# Side-chain replacements in a minibinder against a GGDEF domain-containing protein

Target, a GGDEF domain-containing protein from Actinomycetota: MAVGDTYNIDHVANEIRRLRAAGVTQVCLLVCTAGEPDSSSPPGATTHAAVLRKAAHLFLISLRATDLVVRVADDRFAVLLSNADHSAGYRVRQRLWEQAAMLNLESGPPLLELQVDVYSGPPVARRLCRHLTQSPGSHVSAAVEGPDGS

Starting binder, 90 residues: MRDFDDFEDEEGRILVERFLEFVERNRNDGEKLREGVKAFVDAARVYFKGEEEVRRFVRKAAKQVIEEIDDVDVIFFLVNEFRKLLYPRQ

This is the structural model for those sequences.
Amino acid sequence: MAVGDTYNIDHVANEIRRLRAAGVTQVCLLVCTAGEPDSSSPPGATTHAAVLRKAAHLFLISLRATDLVVRVADDRFAVLLSNADHSAGYRVRQRLWEQAAMLNLESGPPLLELQVDVYSGPPVARRLCRHLTQSPGSHVSAAVEGPDGS
Amino acid sequence: MRDFDDFEDEEGRILVERFLEFVERNRNDGEKLREGVKAFVDAARVYFKGEEEVRRFVRKAAKQVIEEIDDVDVIFFLVNEFRKLLYPRQ
Repeated sequence: MAVGDTYNIDHVANEIRRLRAAGVTQVCLLVCTAGEPDSSSPPGATTHAAVLRKAAHLFLISLRATDLVVRVADDRFAVLLSNADHSAGYRVRQRLWEQAAMLNLESGPPLLELQVDVYSGPPVARRLCRHLTQSPGSHVSAAVEGPDGS
Repeated sequence: MRDFDDFEDEEGRILVERFLEFVERNRNDGEKLREGVKAFVDAARVYFKGEEEVRRFVRKAAKQVIEEIDDVDVIFFLVNEFRKLLYPRQ
């Protein structure tokens, strides 16, 4: 089985269904967009790959064994947190931002900036479907249904 | 115990080099990659005396994997597999 078939957006949907069937009623979805801060020019392919490698390292050190990371677009990732309410989602977002800042200090350019939208409760499945149907690399629409910050 | 953050131990370095070669040979076979990650971590557990030392070594190795592998999909697949083994919950 190909690597992409093992961890894709369908796997996230299946994992949400599995968790619900197992009685896990609270999940949180983070939609993460990885890029450079204040970019005035499009990044080259080498710079883009370096930013993604830094994002990979960030997810390795900042997430738990039960968390799942799936790449859903060139610069966008779905991160599924099991047994997580909205407040826990914000704590993970804060940890991701803090760890990204530390990685930037340690490794220097290119700098990683991670945009993180937090979704919990009933809208999680709808957000997943929206990302599946949008053009690659598209941003979350202005009509964000995610909850406010804690 | 020795600190493997800089791979001063030759056994650790060889294990990582062999793992990288294994990944390149099997980059299109997710089941073999999953098995290889497990074997790599199991080998580290045999070599090091505690989970803290194993986690430190494997985290350093995973960073090198992230830097060396040329396929982003393989990188994120391996990150998921490493994380499952480093922080077993349940």

The site centres on a target helix running through Arg53, Ala56, His57 and Leu60. It also takes in the following loop, strand residues Val69, Arg71 and Phe77, and the N-terminal segment bearing Val3 and Tyr7. The binder meets it mainly with helices 3 and 4.

All structures here are predicted, and every effect comes from comparing computed interfaces rather than from measurement. Each variant is built on the baseline, the best design up to that point.

## I66E and P88E

The I66E/P88E variant is predicted to be a much weaker binder than the baseline, here the starting design. In helix 3, Ile66 packs against target Arg53, Ala56 and His57. Glutamate hydrogen-bonds to His57 but gives up packing on the other two, while the binder's loop residue Glu88 only grazes the target. A charge replacing nonpolar contact is the likely cost.

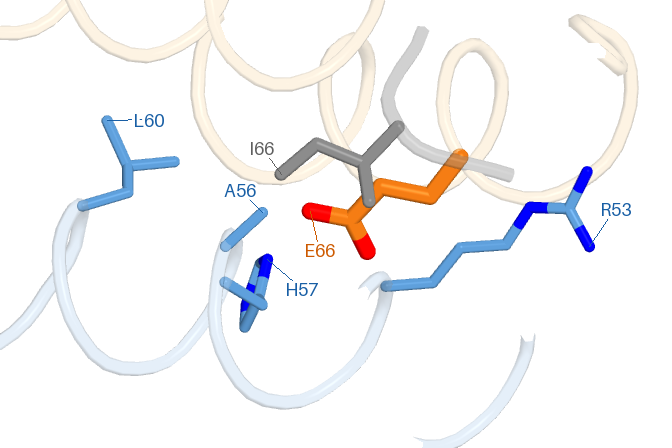
I66E, with the old side chain in gray, the new in orange, and target Arg53, Ala56, His57 and Leu60 in blue. These views use one predicted model apiece and draw its polar contacts as dashes; the text counts only contacts that most of the models share.

## D73E and R83N

The D73E/R83N pair greatly weakens the modelled interaction. Both sites lie in helix 4. Asp73 forms a salt bridge with target Arg71, which glutamate fails to keep despite its matching charge. Arg83 packs along target Leu63 and Arg64 and hydrogen-bonds to the backbone of Arg64 and Asp67. Asparagine, apparently too short, does neither.

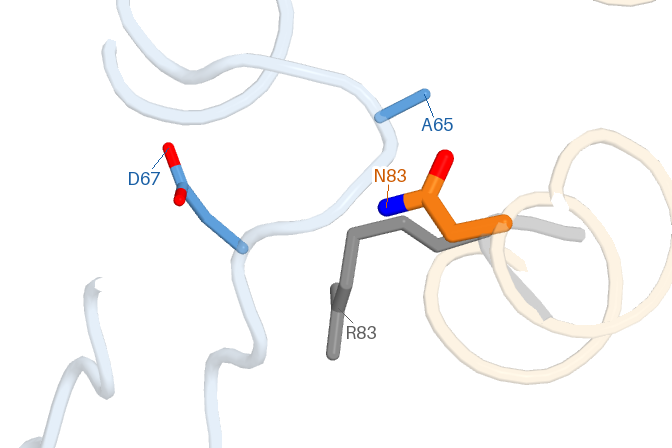
R83N near target Ala65 and Asp67, with the old binder superposed on the new pose.

## D73G and F77Y

Here D73G with F77Y sharply lowers predicted binding. Glycine removes the salt bridge to target Arg71. In helix 4, Phe77 lies against target Val3, Thr6 and Tyr7, whereas tyrosine keeps only Val3. Binder Glu81 and Lys84 also lose their hydrogen bonds to Tyr7, suggesting that the added hydroxyl fits poorly.

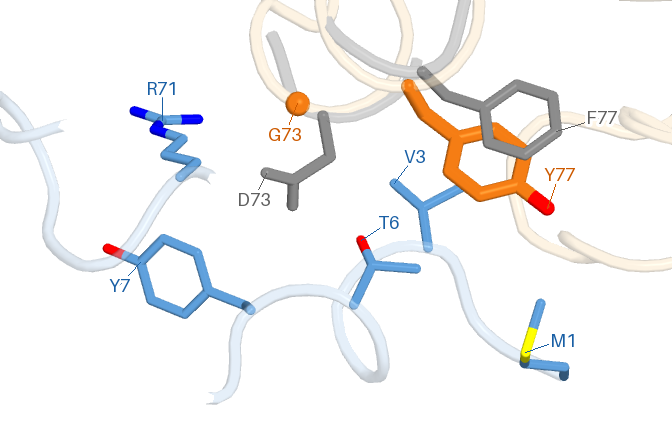
F77Y and D73G with target Val3, Thr6, Tyr7 and Arg71.

## K63I and E67Y

Once K63I and E67Y are made, the binder is expected to grip the target far more tightly, and this variant becomes the baseline. In helix 3, Ile63 keeps the lysine's packing on target His57 without carrying a charge. Glu67 only brushes target Arg53, whereas tyrosine lies against Arg53 and His57 and hydrogen-bonds to the latter. Both plausibly suit these flat side chains, but their contributions are not separated.

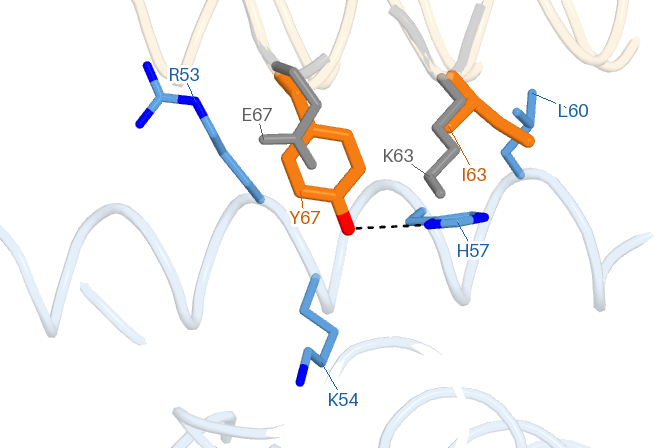
E67Y and K63I with target Arg53, His57 and Leu60.

## N80Q and K84R

Should the binder carry N80Q and K84R, its predicted affinity falls. In helix 4, Gln80 preserves the asparagine's packing on target Tyr7 and its hydrogen bond to the Val69 backbone, and adds contact with Leu68. Arg84, however, loses the lysine's hydrogen bond to Tyr7, and binder Arg83 stops packing on target Arg64. Conserving chemistry evidently need not conserve geometry.

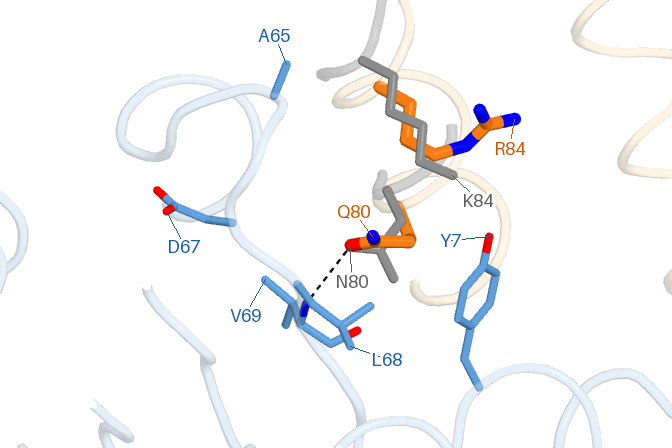
N80Q and K84R with target Tyr7, Leu68 and Val69.

## Y67Q and N80D

The Y67Q/N80D variant is a much weaker binder in the prediction. Gln67 loses the tyrosine's contacts with target Arg53 and His57. Asp80 gives up both the packing on target Tyr7 and the bond to the Val69 backbone. Aspartate lacks the amide hydrogens of asparagine, so it probably cannot serve as the donor this bond may require.

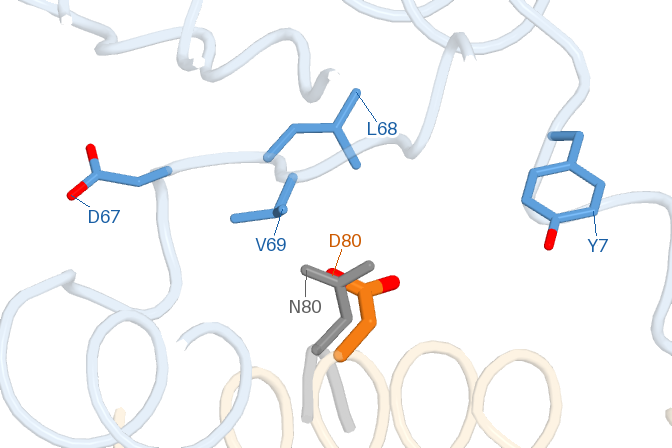
N80D with target Tyr7, Leu68 and Val69.

## I63N and F77E

Combining I63N with F77E greatly weakens the computed interaction. Asn63 trades packing on target His57 for a hydrogen bond. Glu77 makes no lasting contact where phenylalanine covered target Val3, Thr6 and Tyr7, and the neighbouring binder residues Asn80 and Glu81 lose contacts with Tyr7. That largely nonpolar patch seems ill suited to a carboxylate.

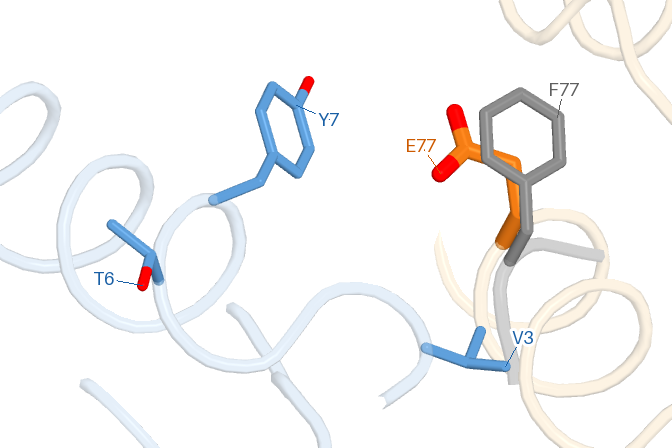
F77E with target Val3, Thr6 and Tyr7.

## F76I and Y87I

Here F76I with Y87I keeps predicted binding steady, and the baseline stands. In helix 4, Phe76 sits among target Ala55, Ala56, Phe59 and Phe77. Isoleucine leaves Ala55 and Phe59 but picks up Val69, so an aliphatic group appears adequate. Binder loop position 87 is peripheral with either residue.

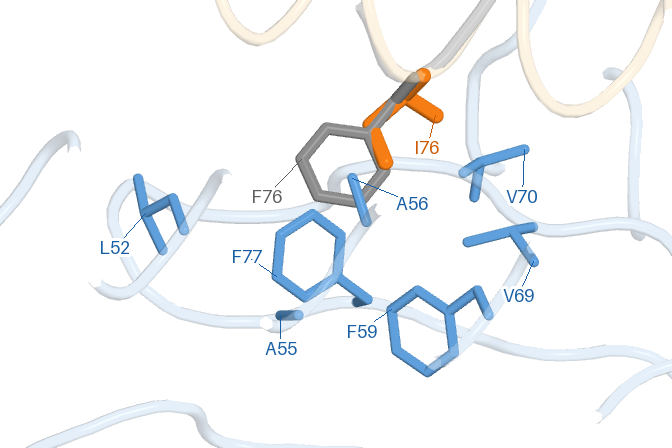
F76I with target Ala55, Ala56, Phe59, Val69 and Phe77.

## I66Y and F82V

With I66Y and F82V in place, the modelled grip is far looser. Tyr66 keeps packing on target Ala56 and Leu60 but not on Arg53 or His57, and binder Tyr67 loses its hydrogen bond to His57. Val82, in helix 4, gains contact with target Leu60 as binder Ala62 and Val79 lose theirs. The large ring at 66 may disturb its neighbours' fit.

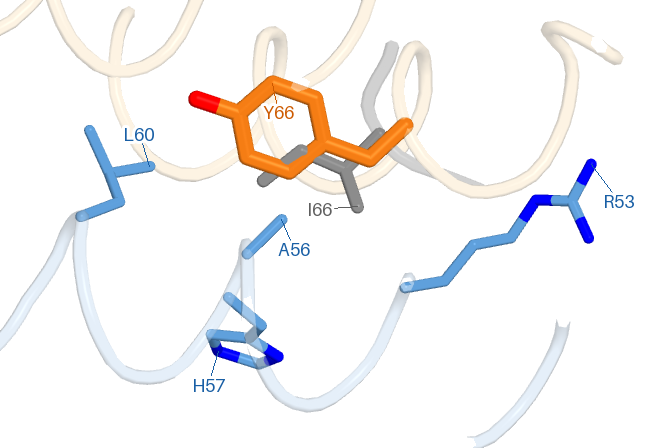
I66Y with target Arg53, Ala56, His57 and Leu60.

## G30P and V72F

If the binder carries G30P and V72F, its predicted affinity rises, and both replacements enter the baseline. In helix 2, proline exchanges the glycine's backbone hydrogen bond with target Met1 for packing on Val3. In helix 4, Val72 touches target Leu52 and Arg71, while the larger phenylalanine spans Ala49, Leu52 and Arg53. Binder Arg34 gains a hydrogen bond to target Tyr7, and binder Asp73 moves from its salt bridge to rest against target Gly4. Added nonpolar contact may outweigh the lost bonds, though neither replacement is tested alone.

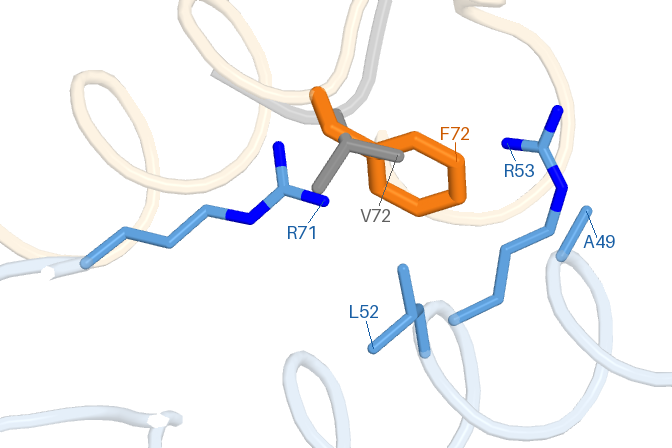
V72F with target Ala49, Leu52, Arg53 and Arg71.

## R59I and Y67Q

The R59I/Y67Q variant is comparable to the baseline in predicted binding and is not retained. In helix 3, Ile59 loses most of the arginine's contact with target Ile61, and Gln67 only skims target Arg53. The salt bridge from binder Asp73 returns and may compensate. Tyr67 thus appears dispensable in this setting, which points toward N80D in the earlier Y67Q variant, although the baselines differ.

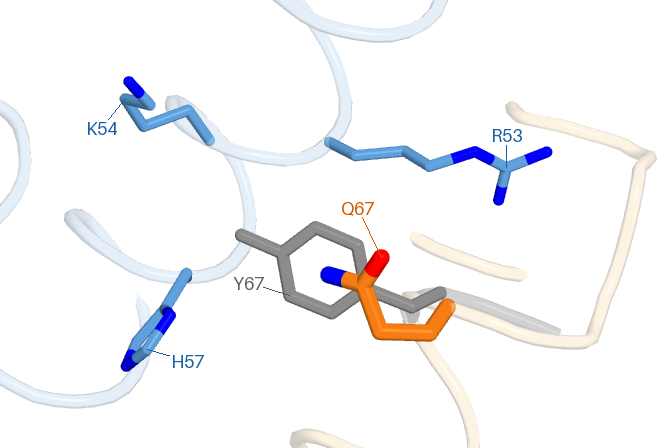
Y67Q with target Arg53, Lys54 and His57.

## F82L and L86I

Together, F82L and L86I leave the modelled interaction about as strong, so the baseline stays. Both original helix 4 residues sit at the fringe of target Leu60, and neither replacement holds a contact. Binder Arg59 and Arg83 now pack on Leu60, perhaps offsetting small losses elsewhere.

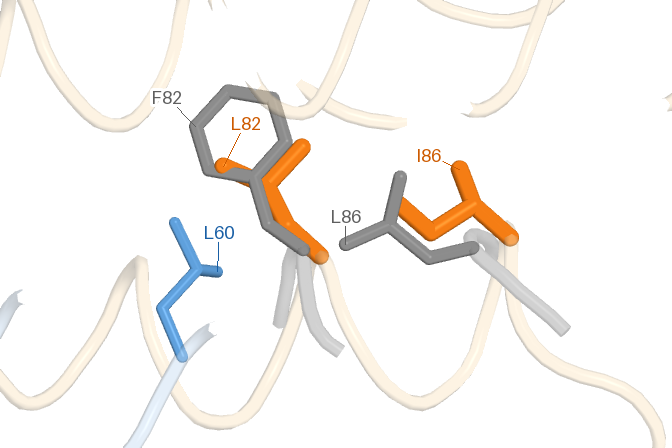
L86I and F82L with target Leu60.

## D29A and D73I

Here D29A with D73I lowers predicted binding. Alanine removes a faint contact between a binder loop and target Val3. Ile73 hardly reaches target Gly4, where aspartate packed, and binder Phe76 loses contact with target Arg71. The small acidic residue may fit better beside that arginine even without a salt bridge.

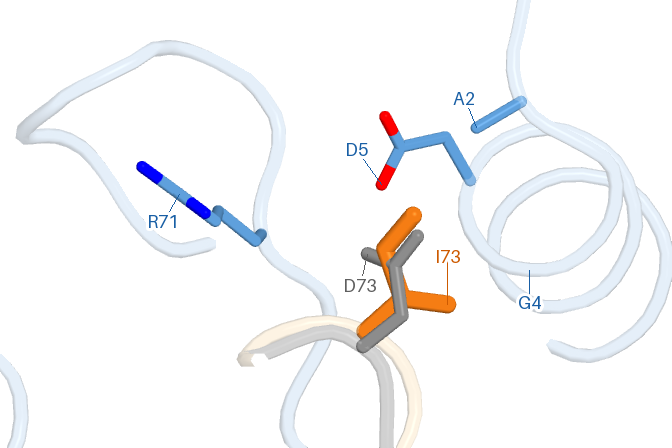
D73I with target Gly4, Asp5 and Arg71.

## I14R and N28D

After I14R and N28D, the binder is expected to grip about as tightly as the baseline, which is kept. Position 14, in helix 1, makes no lasting target contact with either residue. Loop position 28 only brushes target Met1 and Val3 before and after, consistent with tolerance of both new charges.

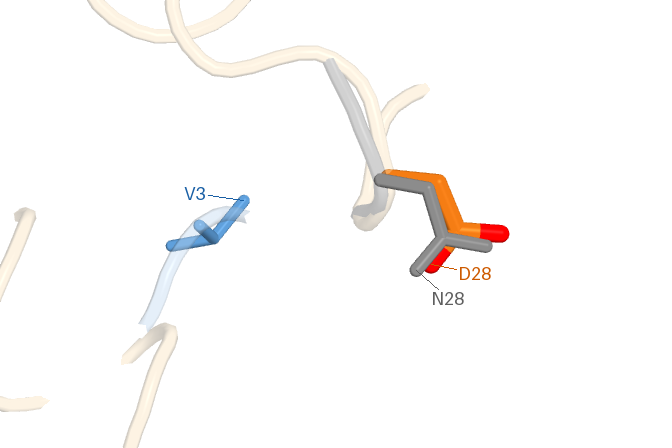
N28D, from the variant with I14R, beside target Val3.

## N28D and E68D

Should the binder carry N28D and E68D, its computed affinity holds steady, and the baseline is unchanged. Asp28 again lies at the edge of target Val3. In helix 3, position 68 only grazes target Arg53 with either acid, so shortening it removes little.

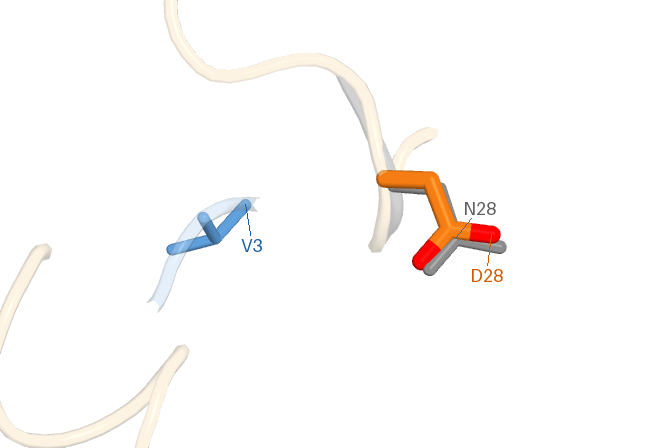
N28D, from the variant with E68D, beside target Val3.

## I66L and E68L

The I66L/E68L variant is predicted to bind much like the baseline and is not carried forward. Leu66 keeps the backbone hydrogen bond to target Arg53 and the packing on Ala56 and Leu60, while losing it on Arg53 and His57. Leu68 remains marginal. Tyr66 made the same direct contacts in a far poorer variant, so size and effects on neighbours may matter more.

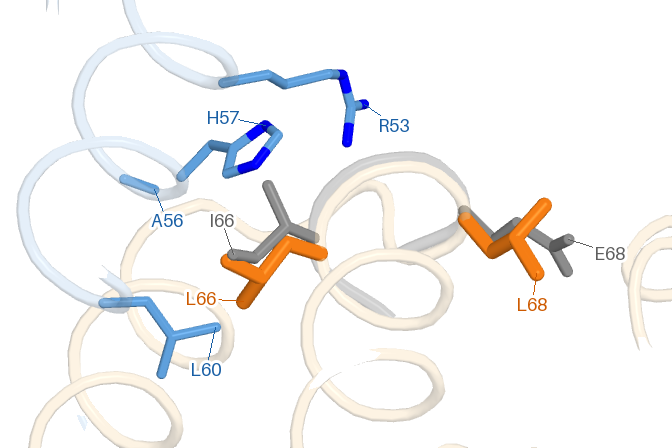
I66L and E68L with target Arg53, Ala56, His57 and Leu60.

## A62L and I66Y

The A62L/I66Y pair greatly weakens the predicted interaction. In helix 3, Leu62 packs on target Leu60 as alanine did. Tyr66 leaves Leu60 and hydrogen-bonds to target His57, while binder Tyr67 loses its hold on that histidine. Both I66Y variants disrupt this neighbour, which suggests crowding, though the extra bulk at 62 may contribute.

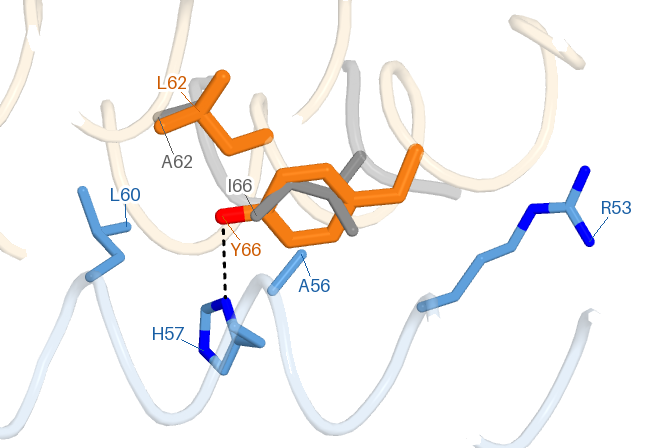
I66Y and A62L with target Arg53, Ala56, His57 and Leu60.

## F76W and F77L

Here F76W with F77L sharply lowers modelled binding, and the binder shifts on the target. Trp76 reaches target Val69 and Val70 but leaves Phe59. Leu77 retains only target Val3, giving up Thr6 and Tyr7. A larger ring beside a smaller side chain plausibly changes how helix 4 is seated.

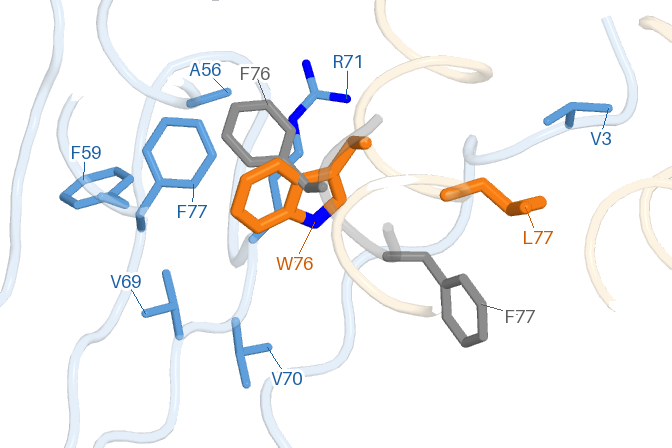
F76W and F77L with target Val3, Ala56, Phe59, Val69 and Phe77.

## F76W and E81K

Once F76W and E81K are made, the predicted grip is looser than the baseline's. Trp76 keeps the phenylalanine's partners and adds target Val69, but Lys81 loses the glutamate's hydrogen bond to target Tyr7. In both tryptophan variants, binder Arg34, Ile66 and Phe72 lose contact with target Tyr7, Leu60 and Ala49, respectively. The bulkier ring may therefore displace other parts of the interface.

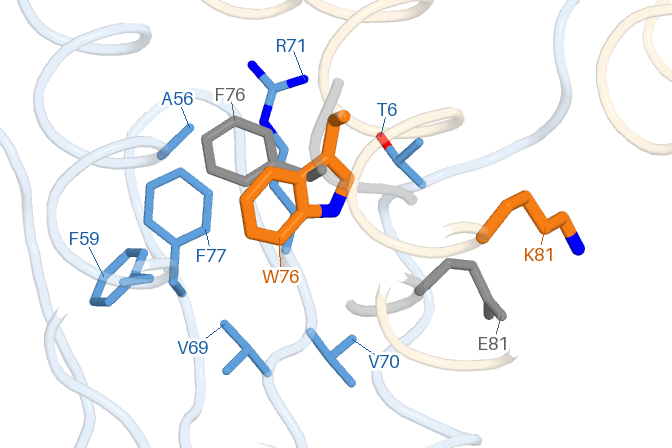
F76W and E81K with target Ala56, Phe59, Val69, Arg71 and Phe77.

## Final design and what the target favors

The best design carries G30P, K63I, E67Y and V72F. It is predicted to bind far better than the starting design, with a confidently modelled interface.

Final binder: MRDFDDFEDEEGRILVERFLEFVERNRNDPEKLREGVKAFVDAARVYFKGEEEVRRFVRKAAIQVIYEIDDFDVIFFLVNEFRKLLYPRQ

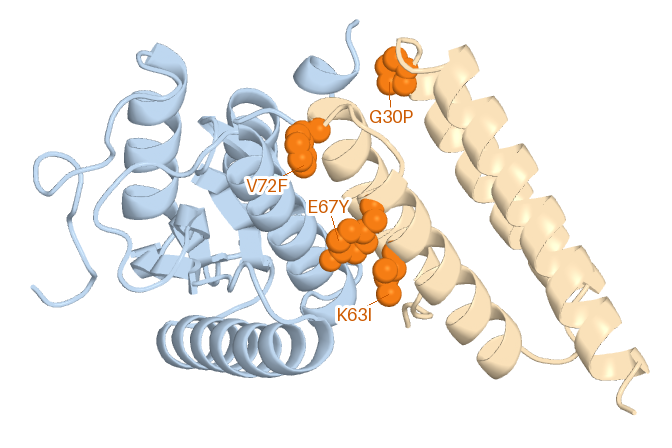
The final complex, with the target in pale blue, the binder in pale orange and the changed side chains as orange spheres.

Because replacements come in pairs, preferences at single positions are inferences. Along the target helix, the predictions favor nonpolar side chains of fitting size. Binder position 66 suits isoleucine or leucine, and 76 suits phenylalanine or, on the earlier baseline where it is tried, isoleucine. Ile63 with Tyr67 is favored around target His57, although Tyr67 is not always needed. Phe72 against target Ala49, Leu52 and Arg53 is favored together with Pro30 against Val3.

Around target Tyr7 and the adjacent loop and strand, the predictions favor keeping the binder's Phe77 for packing and Asn80, Glu81, Arg83 and Lys84 for hydrogen bonds. Every variant altering binder Asp73 also fares worse, although its salt bridge is dispensable. Peripheral binder positions 14, 28, 68, 86 and 87 tolerate the replacements tried.

The predictions disfavor new acidic groups at binder positions 66, 77 and 80, oversized rings at 66 and 76, and seemingly conservative replacements that give up an existing hydrogen bond.